# Fitting a minibinder to a four-helix bundle

The target is a four-helix bundle protein from Candidatus Peregrinibacteria, or possibly one domain of it. Its site is a mostly helical surface where nonpolar side chains lie among charged ones.

Target sequence: MAFASFEDIEAWKEARSLMRLVRKFTKRAVAKKDWAWADQISRATVSIMANIAEGNDATTNPEFIMFLGYAKRSAAEVRSLLYPGLDDGYVLEKEFEEASAMTKKIGAQLAKLMRYLHEHTKPNRIGTSKPATPLPSYQATNISCN

Starting binder, 75 residues: MNYSPKNQRLYDLAVHISFFILMVGEDPSELRDMMAVYFRSQGFEGSAEDVEALLAEAEAEARRRFAEWRRRFGQ

The two are predicted to dock like this:
Amino acid sequence: MAFASFEDIEAWKEARSLMRLVRKFTKRAVAKKDWAWADQISRATVSIMANIAEGNDATTNPEFIMFLGYAKRSAAEVRSLLYPGLDDGYVLEKEFEEASAMTKKIGAQLAKLMRYLHEHTKPNRIGTSKPATPLPSYQATNISCN
Amino acid sequence: MNYSPKNQRLYDLAVHISFFILMVGEDPSELRDMMAVYFRSQGFEGSAEDVEALLAEAEAEARRRFAEWRRRFGQ
């Protein structure tokens, strides 16, 4: 199975919400000329979504699991970066608690999906194990395969 | 538009990310500045204006695909 519909959507909701919150932090950091921190946390946050998307386009379940692992590590990196953000005043205490909880939830949702894929793996992602309302094939949108 | 092989891969990824943002009812253009930072870190080939143009085109393509998907399979 290439894509678990419900849990994947929840991780995207959390990652997208996290991105909006991180944008607020990066604007504060940029205003104080901390470009390095702003770039680091921006890259880590977008990397969550990018790795989920690349995993969704993977041709095997082990490859999908690998990309989900990268997304999970990116979520942990965001959480780590929140500490210096709090120390330097870019992240307020309530915002730290909110963003940290979001990163933990993303990590947990990805871990569940990885366990599901590992335990219920078919060797081939090319199949019909899609939700009743199927998502468009990403292969159709990725016409210049690597 | 003719992208290099690397920029074509980044464009395809941007279309995919934008499509998922649309699926959760959000506007991908609101996150374009963070996407640009990420794509530059991934070896995007071109100017700041070039990455902005690539992302805008990817968002437009994602919107076209999202509308078609909804017409064929959505409610």

All structures and outcomes here reflect a computed view of the interface, not laboratory measurements. The binder meets the target mainly through its first two helices. Each mutant is made from, and compared with, the baseline: the best design so far.

## 1. L13→M and V37→S

Is binding impaired by L13→M with V37→S?

Result: Yes, predicted binding is severely impaired. In the baseline, L13 on binder helix 1 rests against target A50 and E54, and V37 on helix 2 meets target D39. The mutant cannot be placed reliably, so neither substitution can be singled out. The starting design stays.

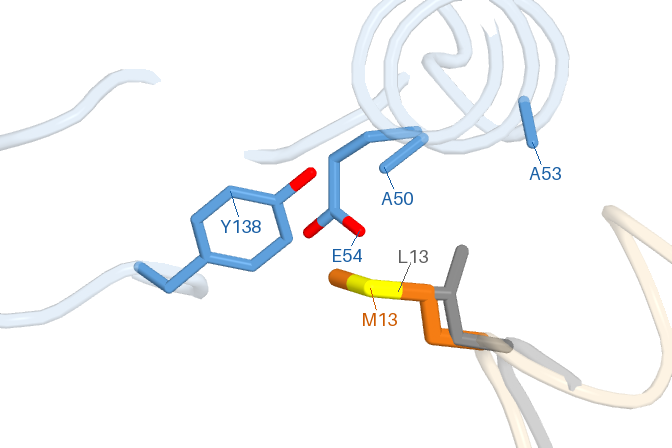
L13→M near target A50, A53 and E54, with the old side chain gray, the new one orange and target residues blue. In every panel, a dashed line is a polar contact in that particular model; only those that persist from model to model count as bonds in the text.

## 2. F20→L

Is F20→L likely to hurt the interaction?

Result: No, it is predicted to help. On binder helix 1, leucine keeps phenylalanine's contacts with target F3 and W12 and adds target A53 as the binder shifts. The smaller, nonplanar side chain probably seats better in this nonpolar patch. This mutant becomes the baseline.

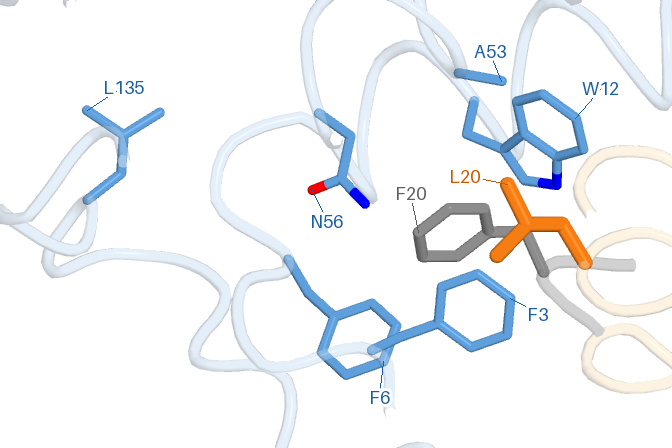
F20→L among target F3, W12, A53 and N56.

## 3. H16→R and E26→S

Would you expect H16→R with E26→S to loosen the binder's hold?

Result: No, the modelled hold tightens. On binder helix 1, H16 touches target A53 and D57; arginine instead touches target M1 and forms salt bridges with target E54 and D57. In the binder's loop, S26 still touches target R16 but gives up glutamate's bridges to target R16 and R20, while binder E30 picks up the latter.

A long, positive side chain plausibly suits the acidic pair, though neither substitution is tested alone. Both are carried forward.

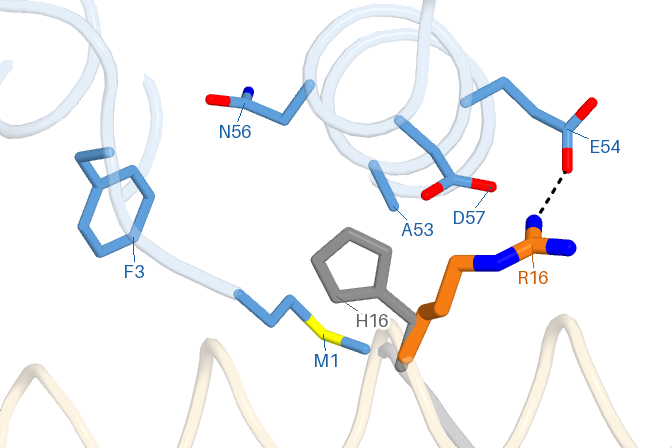
H16→R beside target M1, A53, E54 and D57.

## 4. L20→V and L31→K

Is binding impaired by L20→V with L31→K?

Result: Yes, severely in the prediction, which yields no dependable placement. In the baseline, binder L20 nestles among target M1, F3, W12 and A53, while L31 on helix 2 lies against target R16 and M19. Valine may be too short, and lysine may be repelled by the arginine. Both are discarded.

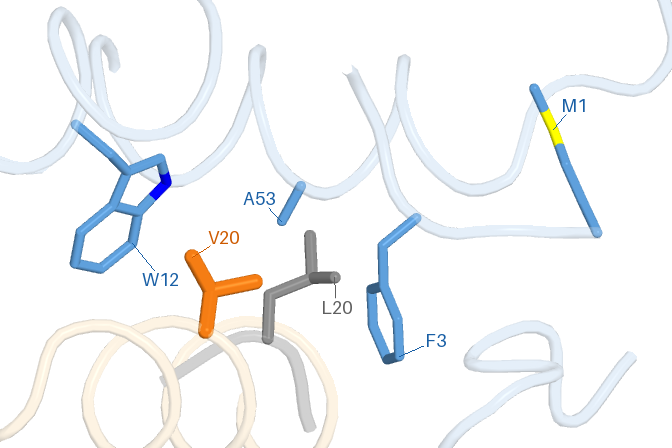
L20→V with target M1, F3, W12 and A53.

## 5. M34→F and W69→Y

Are M34→F and W69→Y likely to hurt the interaction?

Result: Yes, they are predicted to hurt it greatly. M34 on binder helix 2 sits among target M19, V22, R23, S42 and T45. Phenylalanine trades target T45 for V46, the binder shifts, and binder L20 loses its backbone hydrogen bond to target W12. A rigid ring may fit less well than flexible methionine, but the helix 3 substitution W69→Y also removes a glancing contact with target M1. The baseline stands.

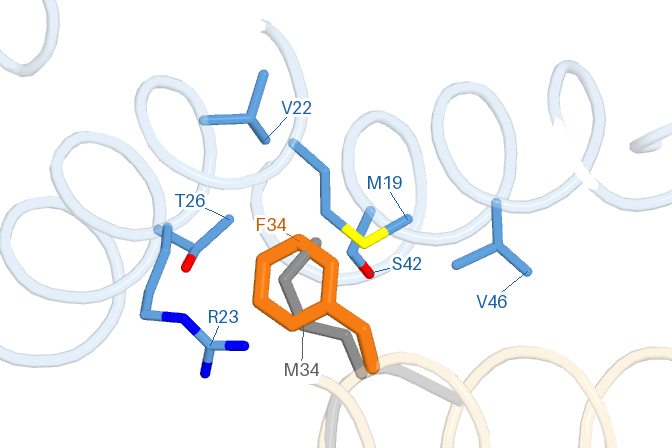
M34→F near target M19, V22, R23, S42 and V46, with the old binder overlaid on the new pose.

## 6. I17→V and R70→H

Would you expect I17→V with R70→H to loosen the hold?

Result: Yes, the computed hold loosens. I17 on binder helix 1 spans target W12 and A50, whereas valine, one carbon smaller, reaches only the tryptophan. Binder position 70, on helix 3, has no lasting contact either way, so lost nonpolar packing is the likelier cause. Neither is kept.

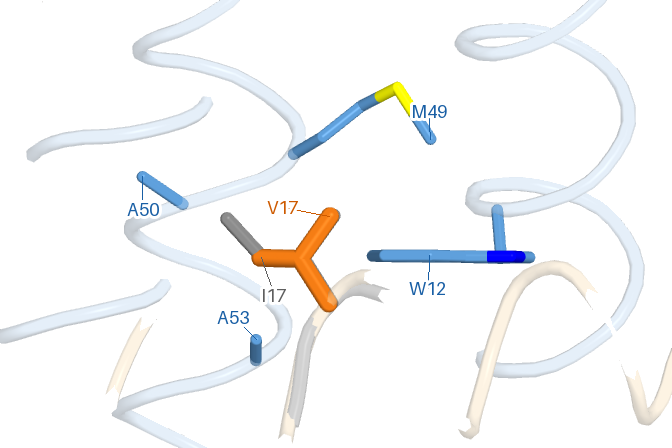
I17→V beside target W12, M49, A50 and A53.

## 7. L20→V and W69→N

Is binding impaired by L20→V with W69→N?

Result: Yes, predicted binding falls sharply. Binder V20 touches only target W12, losing target M1, F3 and A53 along with the backbone hydrogen bond. Binder I21 and V24 also slip off that tryptophan. Valine's shorter reach is a plausible cause, although binder N69 also gives up a faint touch on target M1. The baseline is unchanged.

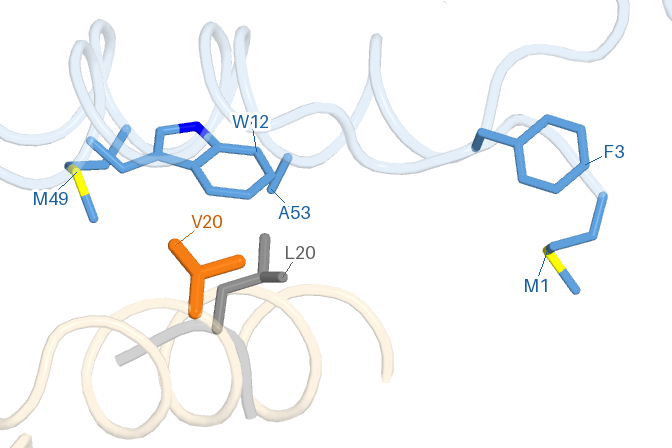
L20→V among target M1, F3, W12, M49 and A53.

## 8. F19→V and M34→F

Are F19→V and M34→F likely to hurt the interaction?

Result: Yes, the expected harm is large. On binder helix 1, V19 loses phenylalanine's contact with target M1. Binder F34 again exchanges target T45 for V46, and the binder again shifts. The resemblance to mutant 5 casts suspicion on the ring without isolating it. Both are dropped.

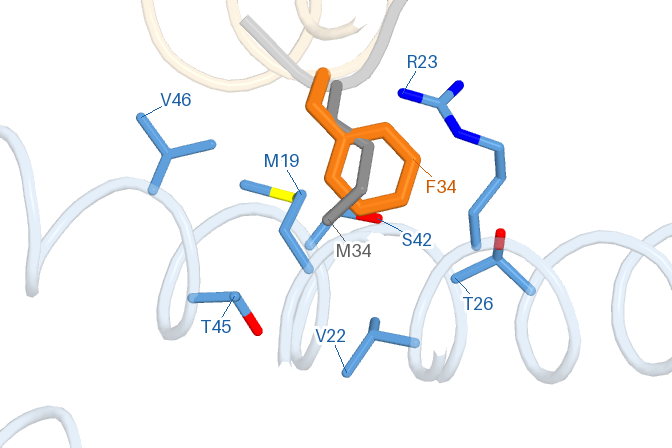
M34→F among target M19, V22, R23, S42, T45 and V46.

## 9. I17→W and M23→V

Would you expect I17→W with M23→V to loosen the hold?

Result: Yes, the modelled hold loosens drastically, and no trustworthy arrangement emerges. On the baseline's helix 1, I17 fits against target W12 and A50, and M23 against target A2 and F3. Tryptophan may overfill the first space, while valine may fall short of the second. The baseline stays.

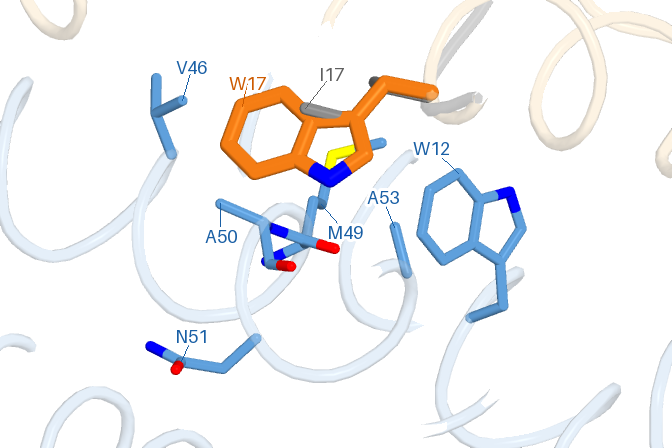
I17→W near target W12, M49 and A50, with the mutant overlaid on the earlier design's pose.

## 10. I21→R

Is binding impaired by I21→R?

Result: Yes, predicted binding is greatly impaired. I21 on binder helix 1 contacts target W12 and M49. Arginine keeps only the tryptophan, and neighboring binder L20 loses its backbone hydrogen bond. This lone substitution suggests that the nonpolar patch poorly accommodates a long, charged side chain, which is costly to remove from water. Isoleucine stays.

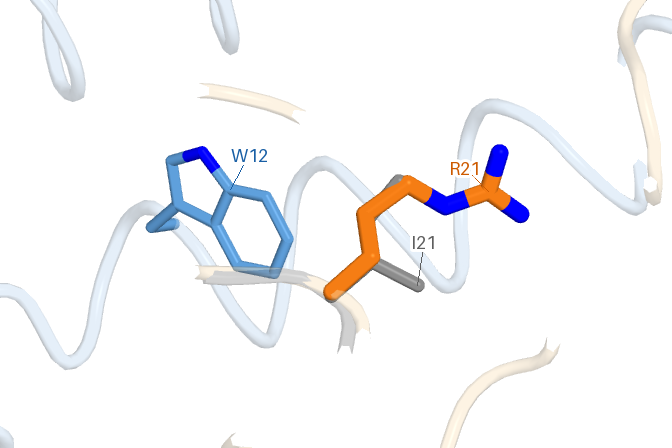
I21→R beside target W12, with the old binder overlaid on the new pose.

## 11. L20→D and R70→N

Are L20→D and R70→N likely to hurt the interaction?

Result: Yes, the predicted damage is large. Binder D20 retains target M1 and W12 but loses target F3, A53 and the backbone hydrogen bond. Binder position 70 still makes no persistent contact, so a short, charged side chain in oily surroundings is the probable problem. Neither is retained.

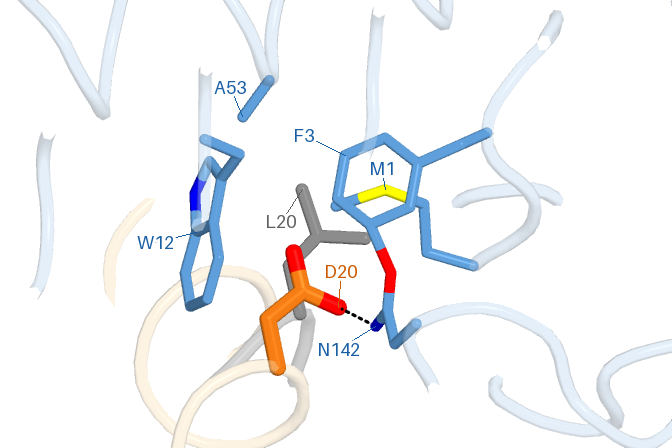
L20→D with target M1, F3, W12 and A53.

## 12. L20→F and S41→Y

Would you expect L20→F with S41→Y to loosen the hold?

Result: Yes, the computed hold is far looser. The binder shifts, and its F20 leaves target M1 and F3 for I52 and N56. On binder helix 2, Y41 touches target R43 as serine does. The outcome agrees with mutant 2's preference for leucine, though tyrosine's bulk may contribute. The baseline stands.

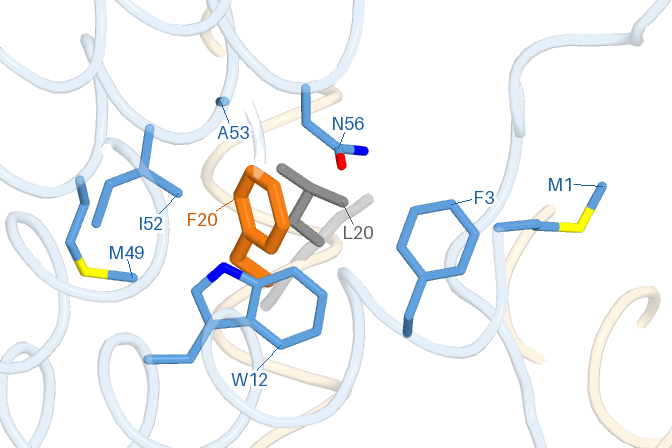
L20→F among target M1, F3, W12, I52, A53 and N56.

## 13. V37→I and Q42→K

Is binding impaired by V37→I with Q42→K?

Result: Not at all; predicted binding is enhanced. On binder helix 2, I37 keeps valine's contacts with target D39 and S42 and also reaches target R43. Binder E30 gains a backbone hydrogen bond to target R23. Binder position 42 has no stable contact before or after, so isoleucine's extra carbon is the likelier, though unproven, contributor. Both enter the baseline.

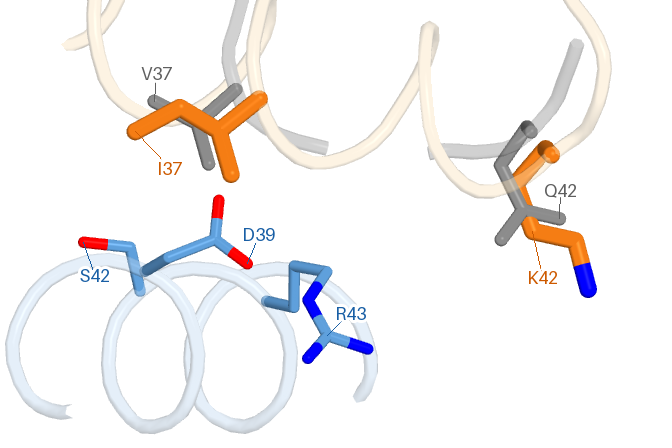
V37→I and Q42→K, shown with target D39, S42 and R43.

## 14. F73→W

Is F73→W likely to hurt the interaction?

Result: No, the predicted interaction stays about the same. Neither ring on binder helix 3 engages the target consistently, which probably explains the indifference. The baseline keeps phenylalanine.

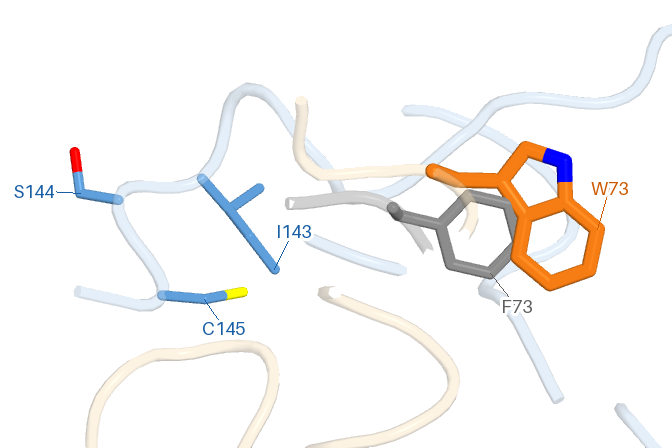
F73→W with target I143, S144 and C145.

## 15. F19→Y and F73→Q

Would you expect F19→Y with F73→Q to loosen the hold?

Result: No, the modelled hold tightens. Neither phenylalanine has a steady partner on the target in this baseline. Afterward, binder Y19 grazes target M1, binder Q73 brushes target Q139, and binder I21 gains contact with target R16. More polar side chains may suit these peripheral positions, but such light contacts explain little. Both are carried forward.

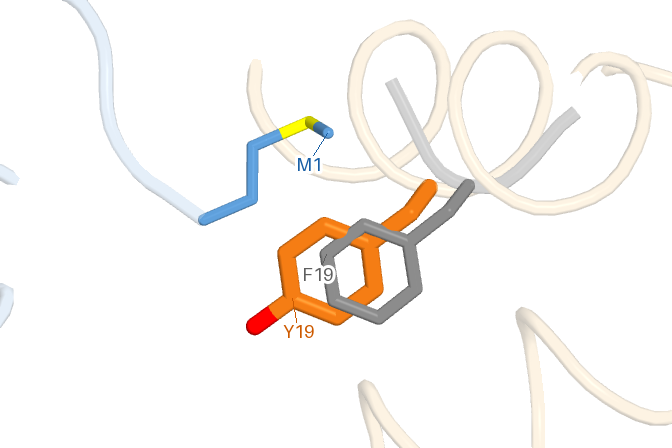
F19→Y beside target M1.

## 16. E30→V

Is binding impaired by E30→V?

Result: Yes, predicted binding is impaired. E30 on binder helix 2 forms salt bridges with target R16 and R20 and a backbone hydrogen bond to target R23. Valine merely skims target R23, suggesting that this arginine cluster favors a negative partner. Glutamate stays.

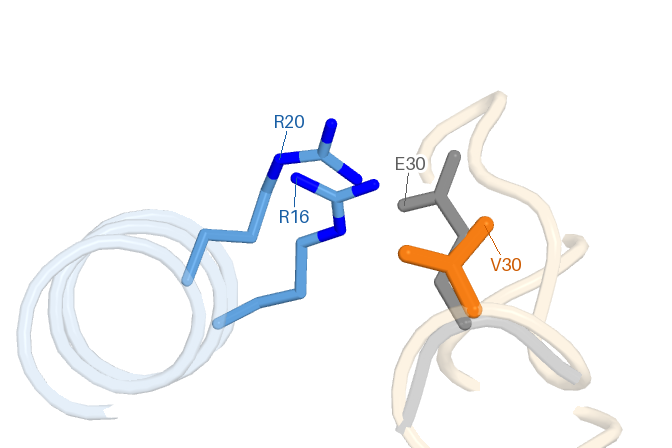
E30→V beside target R16 and R20.

## The final design

Mutant 15 is the best overall, with predicted binding far better than the starting design's. It carries H16→R, F19→Y, F20→L, E26→S, V37→I, Q42→K and F73→Q.

Final sequence: MNYSPKNQRLYDLAVRISYLILMVGSDPSELRDMMAIYFRSKGFEGSAEDVEALLAEAEAEARRRFAEWRRRQGQ

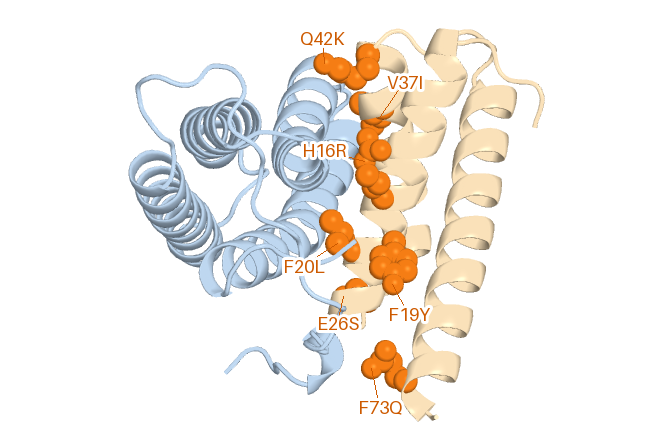
The whole final complex, with the target pale blue, the binder pale orange and side chains that differ from the start as orange spheres.

## What this target wants

The predictions favor medium-sized aliphatic side chains around target W12, supplied by binder I17, L20, I21 and V24. Single substitutions support leucine over phenylalanine at 20 and isoleucine over arginine at 21. Paired ones also argue against valine or aspartate at 20, and valine or tryptophan at 17.

On binder helix 2, the favored design extends this packing with L31 and flexible M34 against target M19, and with I37 and Y38 against target R43. Lysine at 31 and phenylalanine at 34 look unfavorable, though neither is tested alone.

Around this core, the predictions favor complementary charges: binder R16 facing target D57, and binder E30 and D33 facing the target's arginines. They disfavor removing the charge at binder position 30, as well as introducing charge or bulky rings into the nonpolar center.